# Designing a minibinder against glycine cleavage system H protein

The target is glycine cleavage system H protein from *Herpetosiphon aurantiacus*.

Target sequence: MSNVPHELLYTKEHEWVRIDGNSAVVGITEHAQRELGDVVFVELPDVGKSFEVGEPFGTVESVKAVSEIYAPLSGEITEINNEVVDSPELVNEDPYGEGWLAKFSFTTAPSGLLSAAEYERYINDEANK

Starting binder sequence: DEEEKEKELYQTFILLFYRYRRRKKALGGDGDESEDTRLYKEYRERFLSARDDEEREEVIEEFARELFRRLLRLQ

The two are predicted to dock like this:
Amino acid sequence: MSNVPHELLYTKEHEWVRIDGNSAVVGITEHAQRELGDVVFVELPDVGKSFEVGEPFGTVESVKAVSEIYAPLSGEITEINNEVVDSPELVNEDPYGEGWLAKFSFTTAPSGLLSAAEYERYINDEANK
Amino acid sequence: DEEEKEKELYQTFILLFYRYRRRKKALGGDGDESEDTRLYKEYRERFLSARDDEEREEVIEEFARELFRRLLRLQ
Repeated sequence: MSNVPHELLYTKEHEWVRIDGNSAVVGITEHAQRELGDVVFVELPDVGKSFEVGEPFGTVESVKAVSEIYAPLSGEITEINNEVVDSPELVNEDPYGEGWLAKFSFTTAPSGLLSAAEYERYINDEANK
Repeated sequence: DEEEKEKELYQTFILLFYRYRRRKKALGGDGDESEDTRLYKEYRERFLSARDDEEREEVIEEFARELFRRLLRLQ
């Protein structure tokens, strides 16, 4: 059973979101990092670039796969995690903490994000298929 | 097709770096993570800019030789 923090919101593409006012911190879930295997490289956008919900904003490259990371909300990049760029294994080791990827600012309230319970049900349903 | 071959070569490129990082750690290599990332990005850019599979293979071979040299310096 994957760790799914209750205070976060989630996407079906396995991103997590921590919302604080009009700011959001985004990363990939513990479930996602387990499926990817060992991460060797993370590519993130320049600060100041804007994305619409569902648009890829970064890339994770692992021994098993190359996967895009999708914006969970529409907004502008305000910060990237340079520690992950230098130490990609943080995505595997601490996905909800030091493994965060980017911070967004937004003006339109995000919608369509899953609660922890909804995300747990979603990944359990995928496992039974 | 050529896109499938490029994908296979890129996975080979990724695995070279992965194996290097593991071997470096096993040999007691220290915190050169920023330099490792810079090196990976340099060769990655060359790989992605290559015009055909022959050039991609040359990038892979050069990368492998450079990674091997770095491992030798740790011994």

Every structure and binding effect described here is a computer prediction, not a measurement.

## Variant 1

What do the replacements L15M and E33K do to the starting binder?

Together they are predicted to be strongly beneficial, and this variant becomes the reference, the best design so far. On binder helix 2, E33 only grazes target D86 and S87, whereas K33 hydrogen-bonds to S87 and forms a salt bridge with E89. On helix 1, M15 rests against target V63, as leucine did. A positive charge plausibly suits this acidic patch, although neither replacement is tested alone.

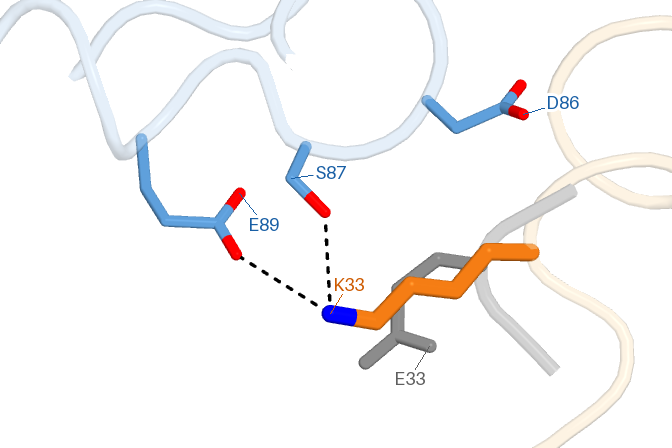
E33K beside target D86, S87 and E89, with the old side chain gray, the new one orange and target residues blue. Here and below, any dashes link polar atoms that lie close in one sampled model; a bond that most other predictions lack is treated as absent in the text.

## Variant 2

How does the reference respond to Y18I with S34A?

The pair is predicted to be strongly deleterious, and no reliable binding pose emerges. In the reference, binder Y18 hydrogen-bonds to target D38 and lies against V40 and V63, while binder S34 hydrogen-bonds to target D86. Neither new side chain can make such a bond, which may explain the result.

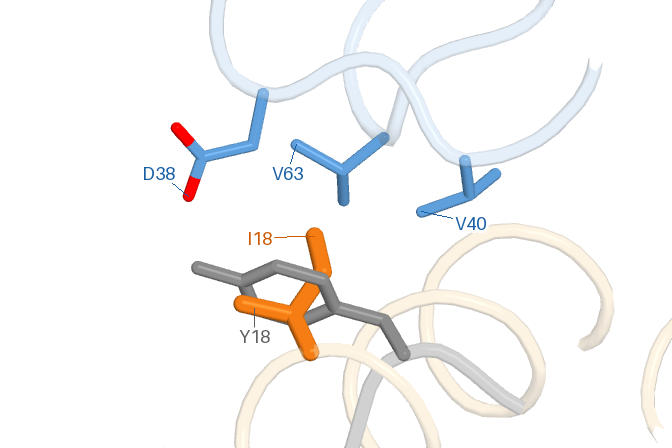
Y18I with target D38, V40 and V63.

## Variant 3

What happens with Y18N, T37N and R44K?

This combination is predicted to be strongly deleterious. Binder N18 keeps tyrosine's partners, and N37 hydrogen-bonds to the target backbone at V85 and D86. K44 preserves arginine's salt bridges to target E43 and E61 but not its packing against F41 and E61. Binder M15 and F17 also lose contact, though I14 and R21 gain some. Smaller side chains at 18 and 44 may cover the surface less well.

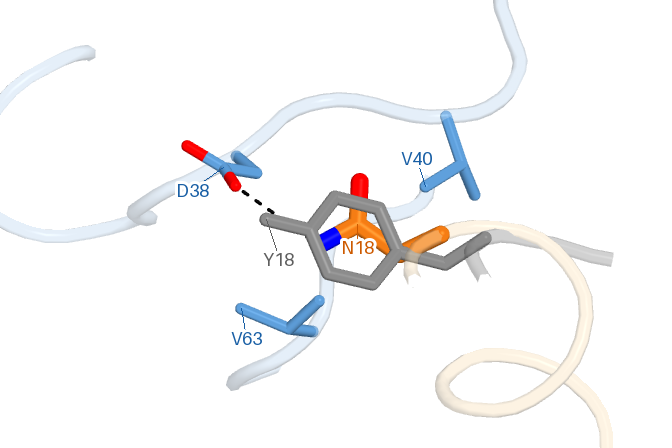
Y18N with target D38, V40 and V63.

## Variant 4

What is the effect of R21L, K41F and R44E?

A strongly deleterious effect is predicted, with no dependable pose. In the reference, binder R21 pairs with target E89, binder K41 leans on target F41, and binder R44 pairs with target E43 and E61. The variant removes these positive charges and would put a glutamate near glutamates, so charge mismatch is a likely cause.

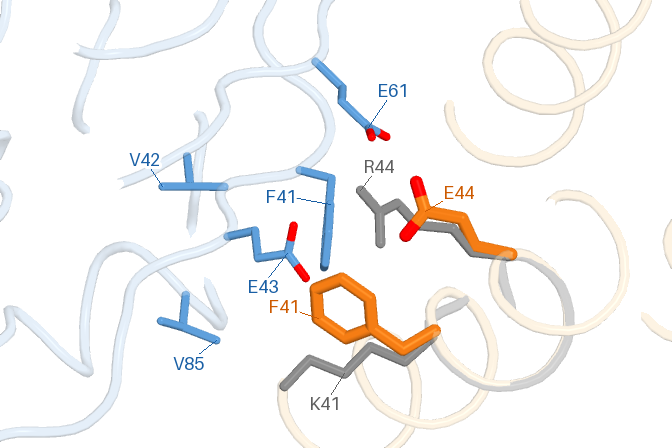
R44E and K41F, overlaid on the earlier design's pose, with target F41, V42, E43, E61 and V85.

## Variant 5

How does a binder carrying I14N, Y18L and Y40F fare?

The set is predicted to be strongly deleterious. Binder N14 still touches target V40 and adds a hydrogen bond to the S62 backbone. L18 and F40 keep their packing but lack the tyrosine hydroxyls that bonded to target D38 and E61. The binder's K33 and R44 lose their salt bridges to E89 and E43, while its R22 gains one to D38. The new bonds apparently do not offset the losses.

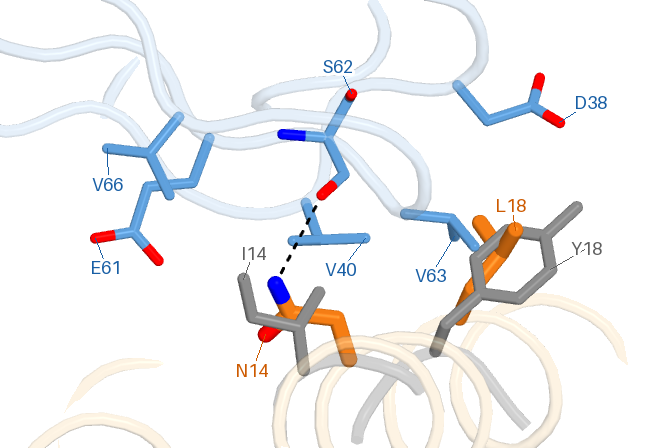
Y18L and I14N with target D38, V40, E61, S62, V63 and V66.

## Variant 6

What follows from Q11L, R21F and S49N?

Jointly they are predicted to be strongly deleterious. Binder Q11 hydrogen-bonds to the backbone of target V63, whereas L11 only brushes the stretch from S62 to A65. F21 gives up arginine's salt bridge to target E89 and finds no lasting partner. Binder position 49 makes no stable contact either way. The lost bonds may contribute, but their shares cannot be separated.

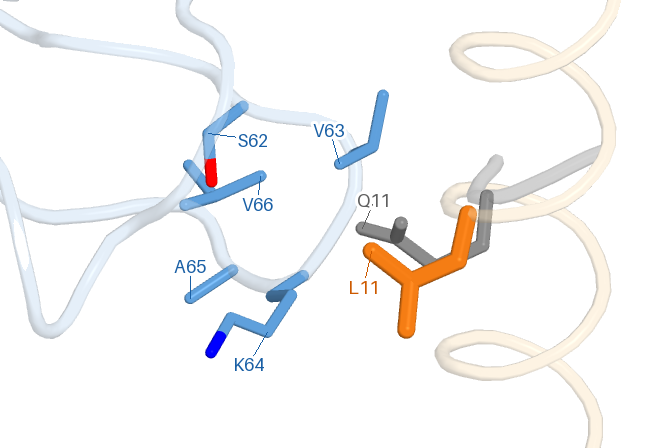
Q11L with target S62, V63, K64, A65 and V66.

## Variant 7

What do Y18E and T37Y do?

These replacements are predicted to be strongly deleterious. Binder E18 still meets target V40 and V63, but places a negative charge beside D38, where tyrosine made a hydrogen bond. Y37 lies against target D86 and P88 instead of bonding to D86, and binder S34 loses its bond to D86 too. Repulsion at D38 is a plausible contributor.

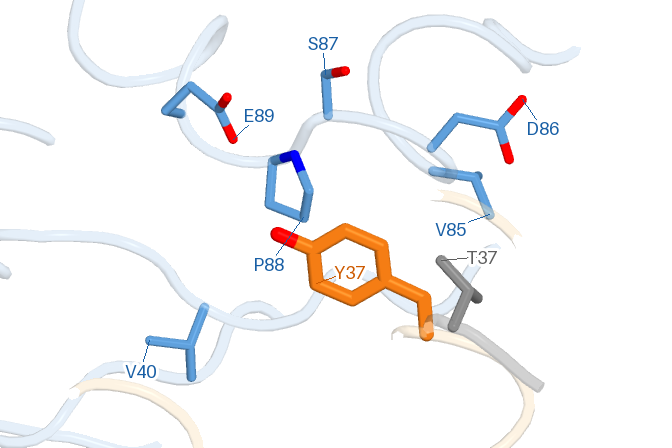
T37Y with target V40, V85, D86, S87, P88 and E89.

## Variant 8

How do I14W, K33Y and R44H affect binding?

The predicted effect is strongly deleterious, and the binder cannot be placed with confidence. Tryptophan may be too bulky where binder I14 meets target V40. Y33 and H44 also lack the dependable positive charge that paired K33 with target E89, and R44 with E43 and E61.

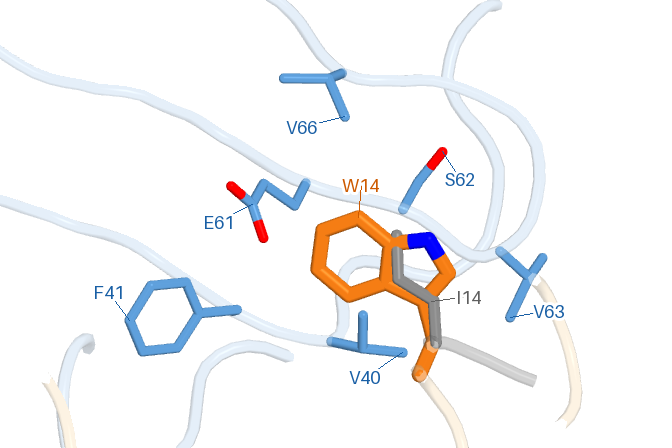
I14W with target V40, F41, E61, S62, V63 and V66.

## Variant 9

What comes of T37I with F68A?

The pair is predicted to be neutral, so the reference stays. Binder I37 trades threonine's hydrogen bond to target D86 for packing against F41, D86 and P88. Elsewhere, binder F17 loses target V40 and binder R21 loses E89. Position 68, on binder helix 3, has no lasting target contact before or after. The added packing may roughly balance the losses.

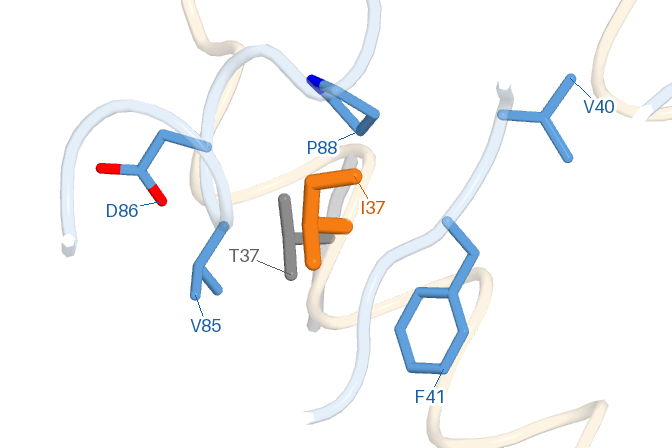
T37I with target V40, F41, V85, D86 and P88.

## Variant 10

What is the result of Y10H, Q11L and E54A?

This variant is predicted to be beneficial and becomes the new reference. Binder H10 stays against target V66 but gives up tyrosine's contacts with E61, which binder I14 now touches. L11 exchanges glutamine's bond to the target V63 backbone for packing against K64 and A65. Position 54, on binder helix 3, makes no stable contact either way. Better nonpolar contact may help, but Q11L also appears in variant 6, where it hardly engages the target, so its value may depend on its companions.

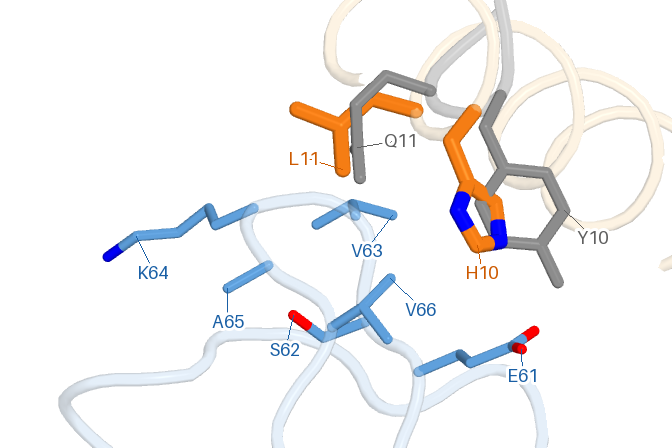
Q11L and Y10H with target E61, S62, V63, K64, A65 and V66.

## Variant 11

How does this reference respond to K33H, Y40R and R44N?

The combination is predicted to be strongly deleterious and yields no trustworthy pose. H33 and N44 are poorly suited to sustain the salt bridges of binder K33 and R44. R40 adds a positive charge but removes the tyrosine that lay against target F41 and bonded to E61. Charge probably has to sit at the appropriate position to help.

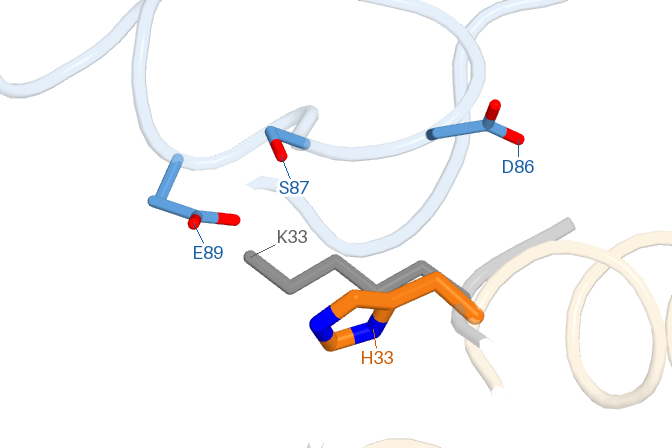
K33H, overlaid on the earlier design's pose, with target D86, S87 and E89.

## Variant 12

What happens with L11Y and Y40W?

Together they are predicted to be strongly deleterious, leaving the pose uncertain. Larger aromatic side chains may not fit where binder L11 meets target K64 and A65, or where binder Y40 meets target F41. Tryptophan also lacks the hydroxyl that bonded to target E61.

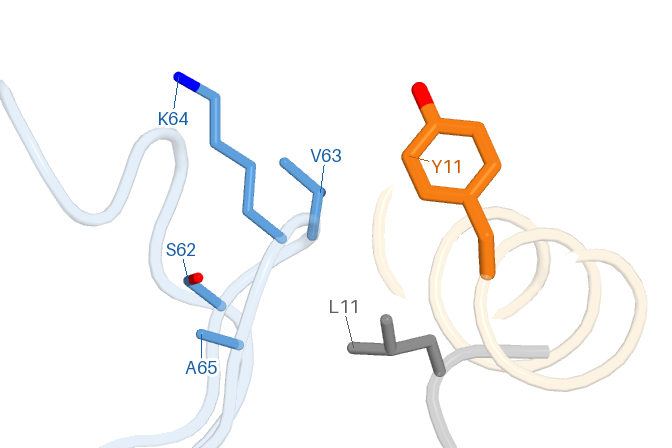
L11Y with target S62, V63, K64 and A65.

## Variant 13

What effect do K33E and Y40L have?

A strongly deleterious outcome is predicted. Back at glutamate, binder position 33 loses its bonds to target S87 and E89 and simply rests against acidic D86. L40 still touches target F41 but cannot hydrogen-bond to E61. Binder H10 picks up a bond to E61, which apparently does not compensate.

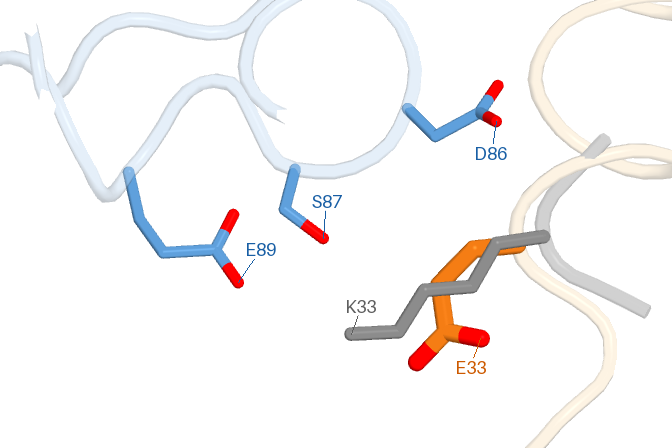
K33E with target D86, S87 and E89.

## Variant 14

How does H10K with F68A compare with the reference?

The change is predicted to be neutral and is not carried forward. Binder K10 keeps histidine's contact with target V66 and adds a salt bridge to E61, while position 68 again has no lasting contact. The contacts do not explain why the added bridge brings no gain.

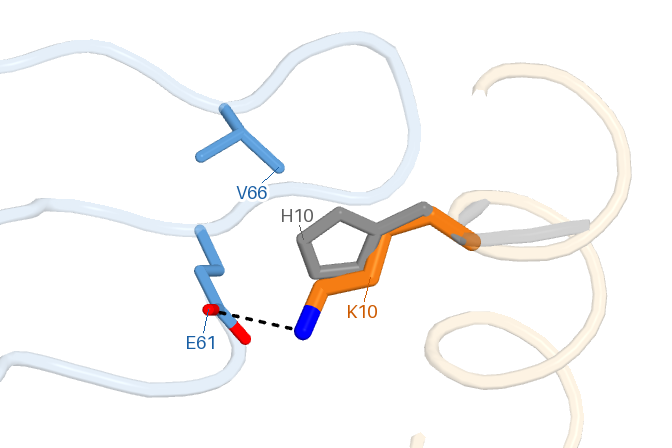
H10K with target E61 and V66.

## Variant 15

What do K41E and R44A do?

They are predicted to be strongly deleterious, and no credible pose is found. Binder K41 and R44 both lie against target F41, and R44 pairs with target E43 and E61. Alanine cannot supply arginine's reach or charge, and E41 would bring a negative charge toward an acidic face, so both packing and charge pairing probably suffer.

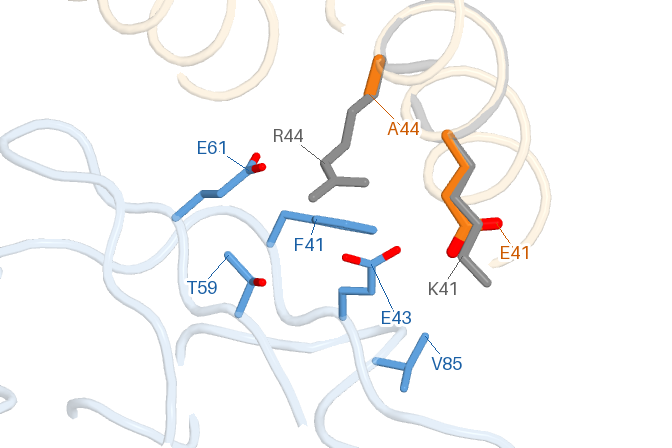
R44A and K41E, overlaid on the earlier design's pose, with target F41, E43, T59, E61 and V85.

## Variant 16

How do L11H and S34N fare?

The pair is predicted to be deleterious. Binder H11 hydrogen-bonds to the target V63 backbone in place of leucine's packing against K64 and A65, and binder H10 loses target V66. N34 only skims target D86, to which serine bonded. Being polar seems insufficient at 34 if the side chain cannot line up with its partner.

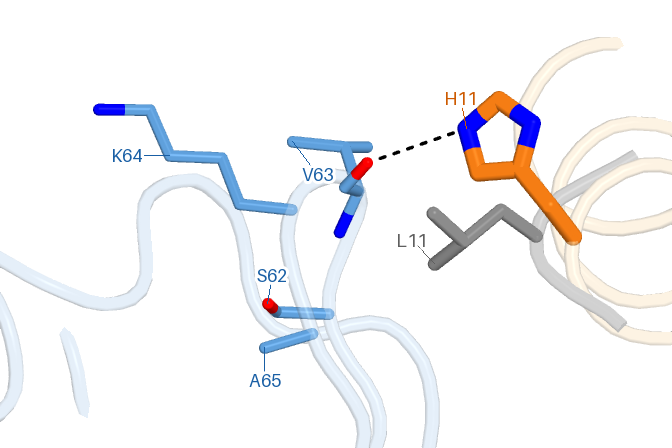
L11H with target S62, V63, K64 and A65.

## Variant 17

What is the outcome of Y18H with K33E?

This variant is predicted to be deleterious. Binder H18 retains tyrosine's hydrogen bond to target D38 and its packing against D38, V40 and V63. E33 again loses lysine's bonds to target S87 and E89 and sits against D86. The contacts point toward the charge reversal, though a cost from histidine cannot be excluded.

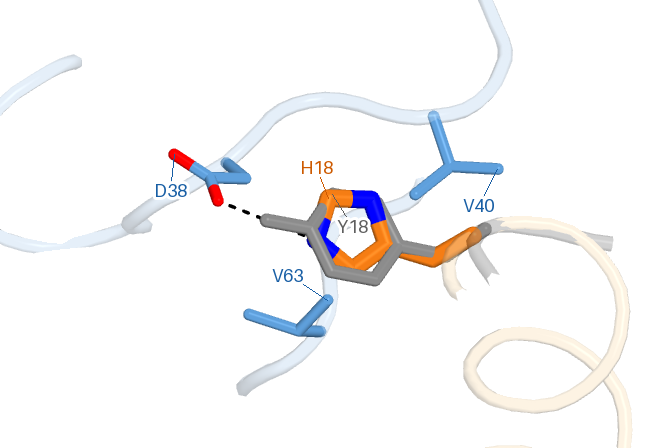
Y18H with target D38, V40 and V63.

## What the target wants from a binder

The best design overall is variant 10, which carries Y10H, Q11L, L15M, E33K and E54A. Its interface is confidently modelled, and it is predicted to be a large improvement on the start.

Final binder sequence: DEEEKEKELHLTFIMLFYRYRRRKKALGGDGDKSEDTRLYKEYRERFLSARDDAEREEVIEEFARELFRRLLRLQ

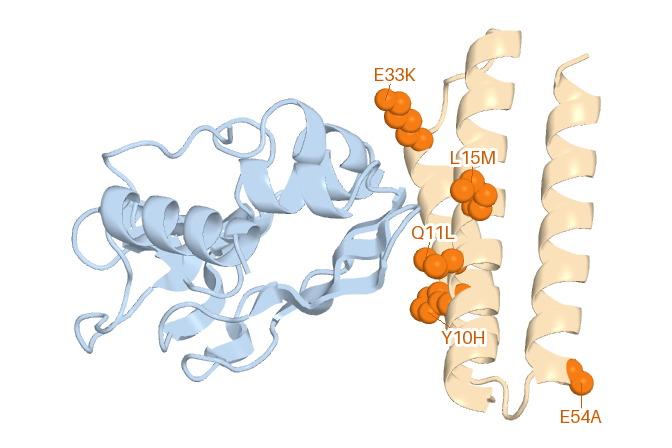
The final complex, with the target pale blue, the binder pale orange and side chains that differ from the start as orange spheres.

The predictions favor nonpolar contact surrounded by well-placed positive charges and hydrogen-bond donors. Because replacements are always tested in groups, preferences at single positions are inferences.

On binder helix 1, they favor leucine at 11 against target K64 and A65, with I14, M15 and F17 covering target V40 and V63. Tyrosine at 18 meets both valines and bonds to target D38. Position 10 accepts histidine or lysine against target V66.

Toward the target's acidic residues, they favor binder R21 and K33 for E89, and binder R44 for E43 and E61. On helix 2, binder Y40, K41 and R44 gather against target F41, with the Y40 hydroxyl reaching E61. Serine at 34 bonds to target D86, and position 37 appears to accept threonine or isoleucine.

The predictions disfavor variants that put glutamate at binder positions 18, 33, 41 or 44, remove the positive charge at 21, 33 or 44, replace either tyrosine at 18 or 40, or introduce bulky aromatics at 11, 14 or 37.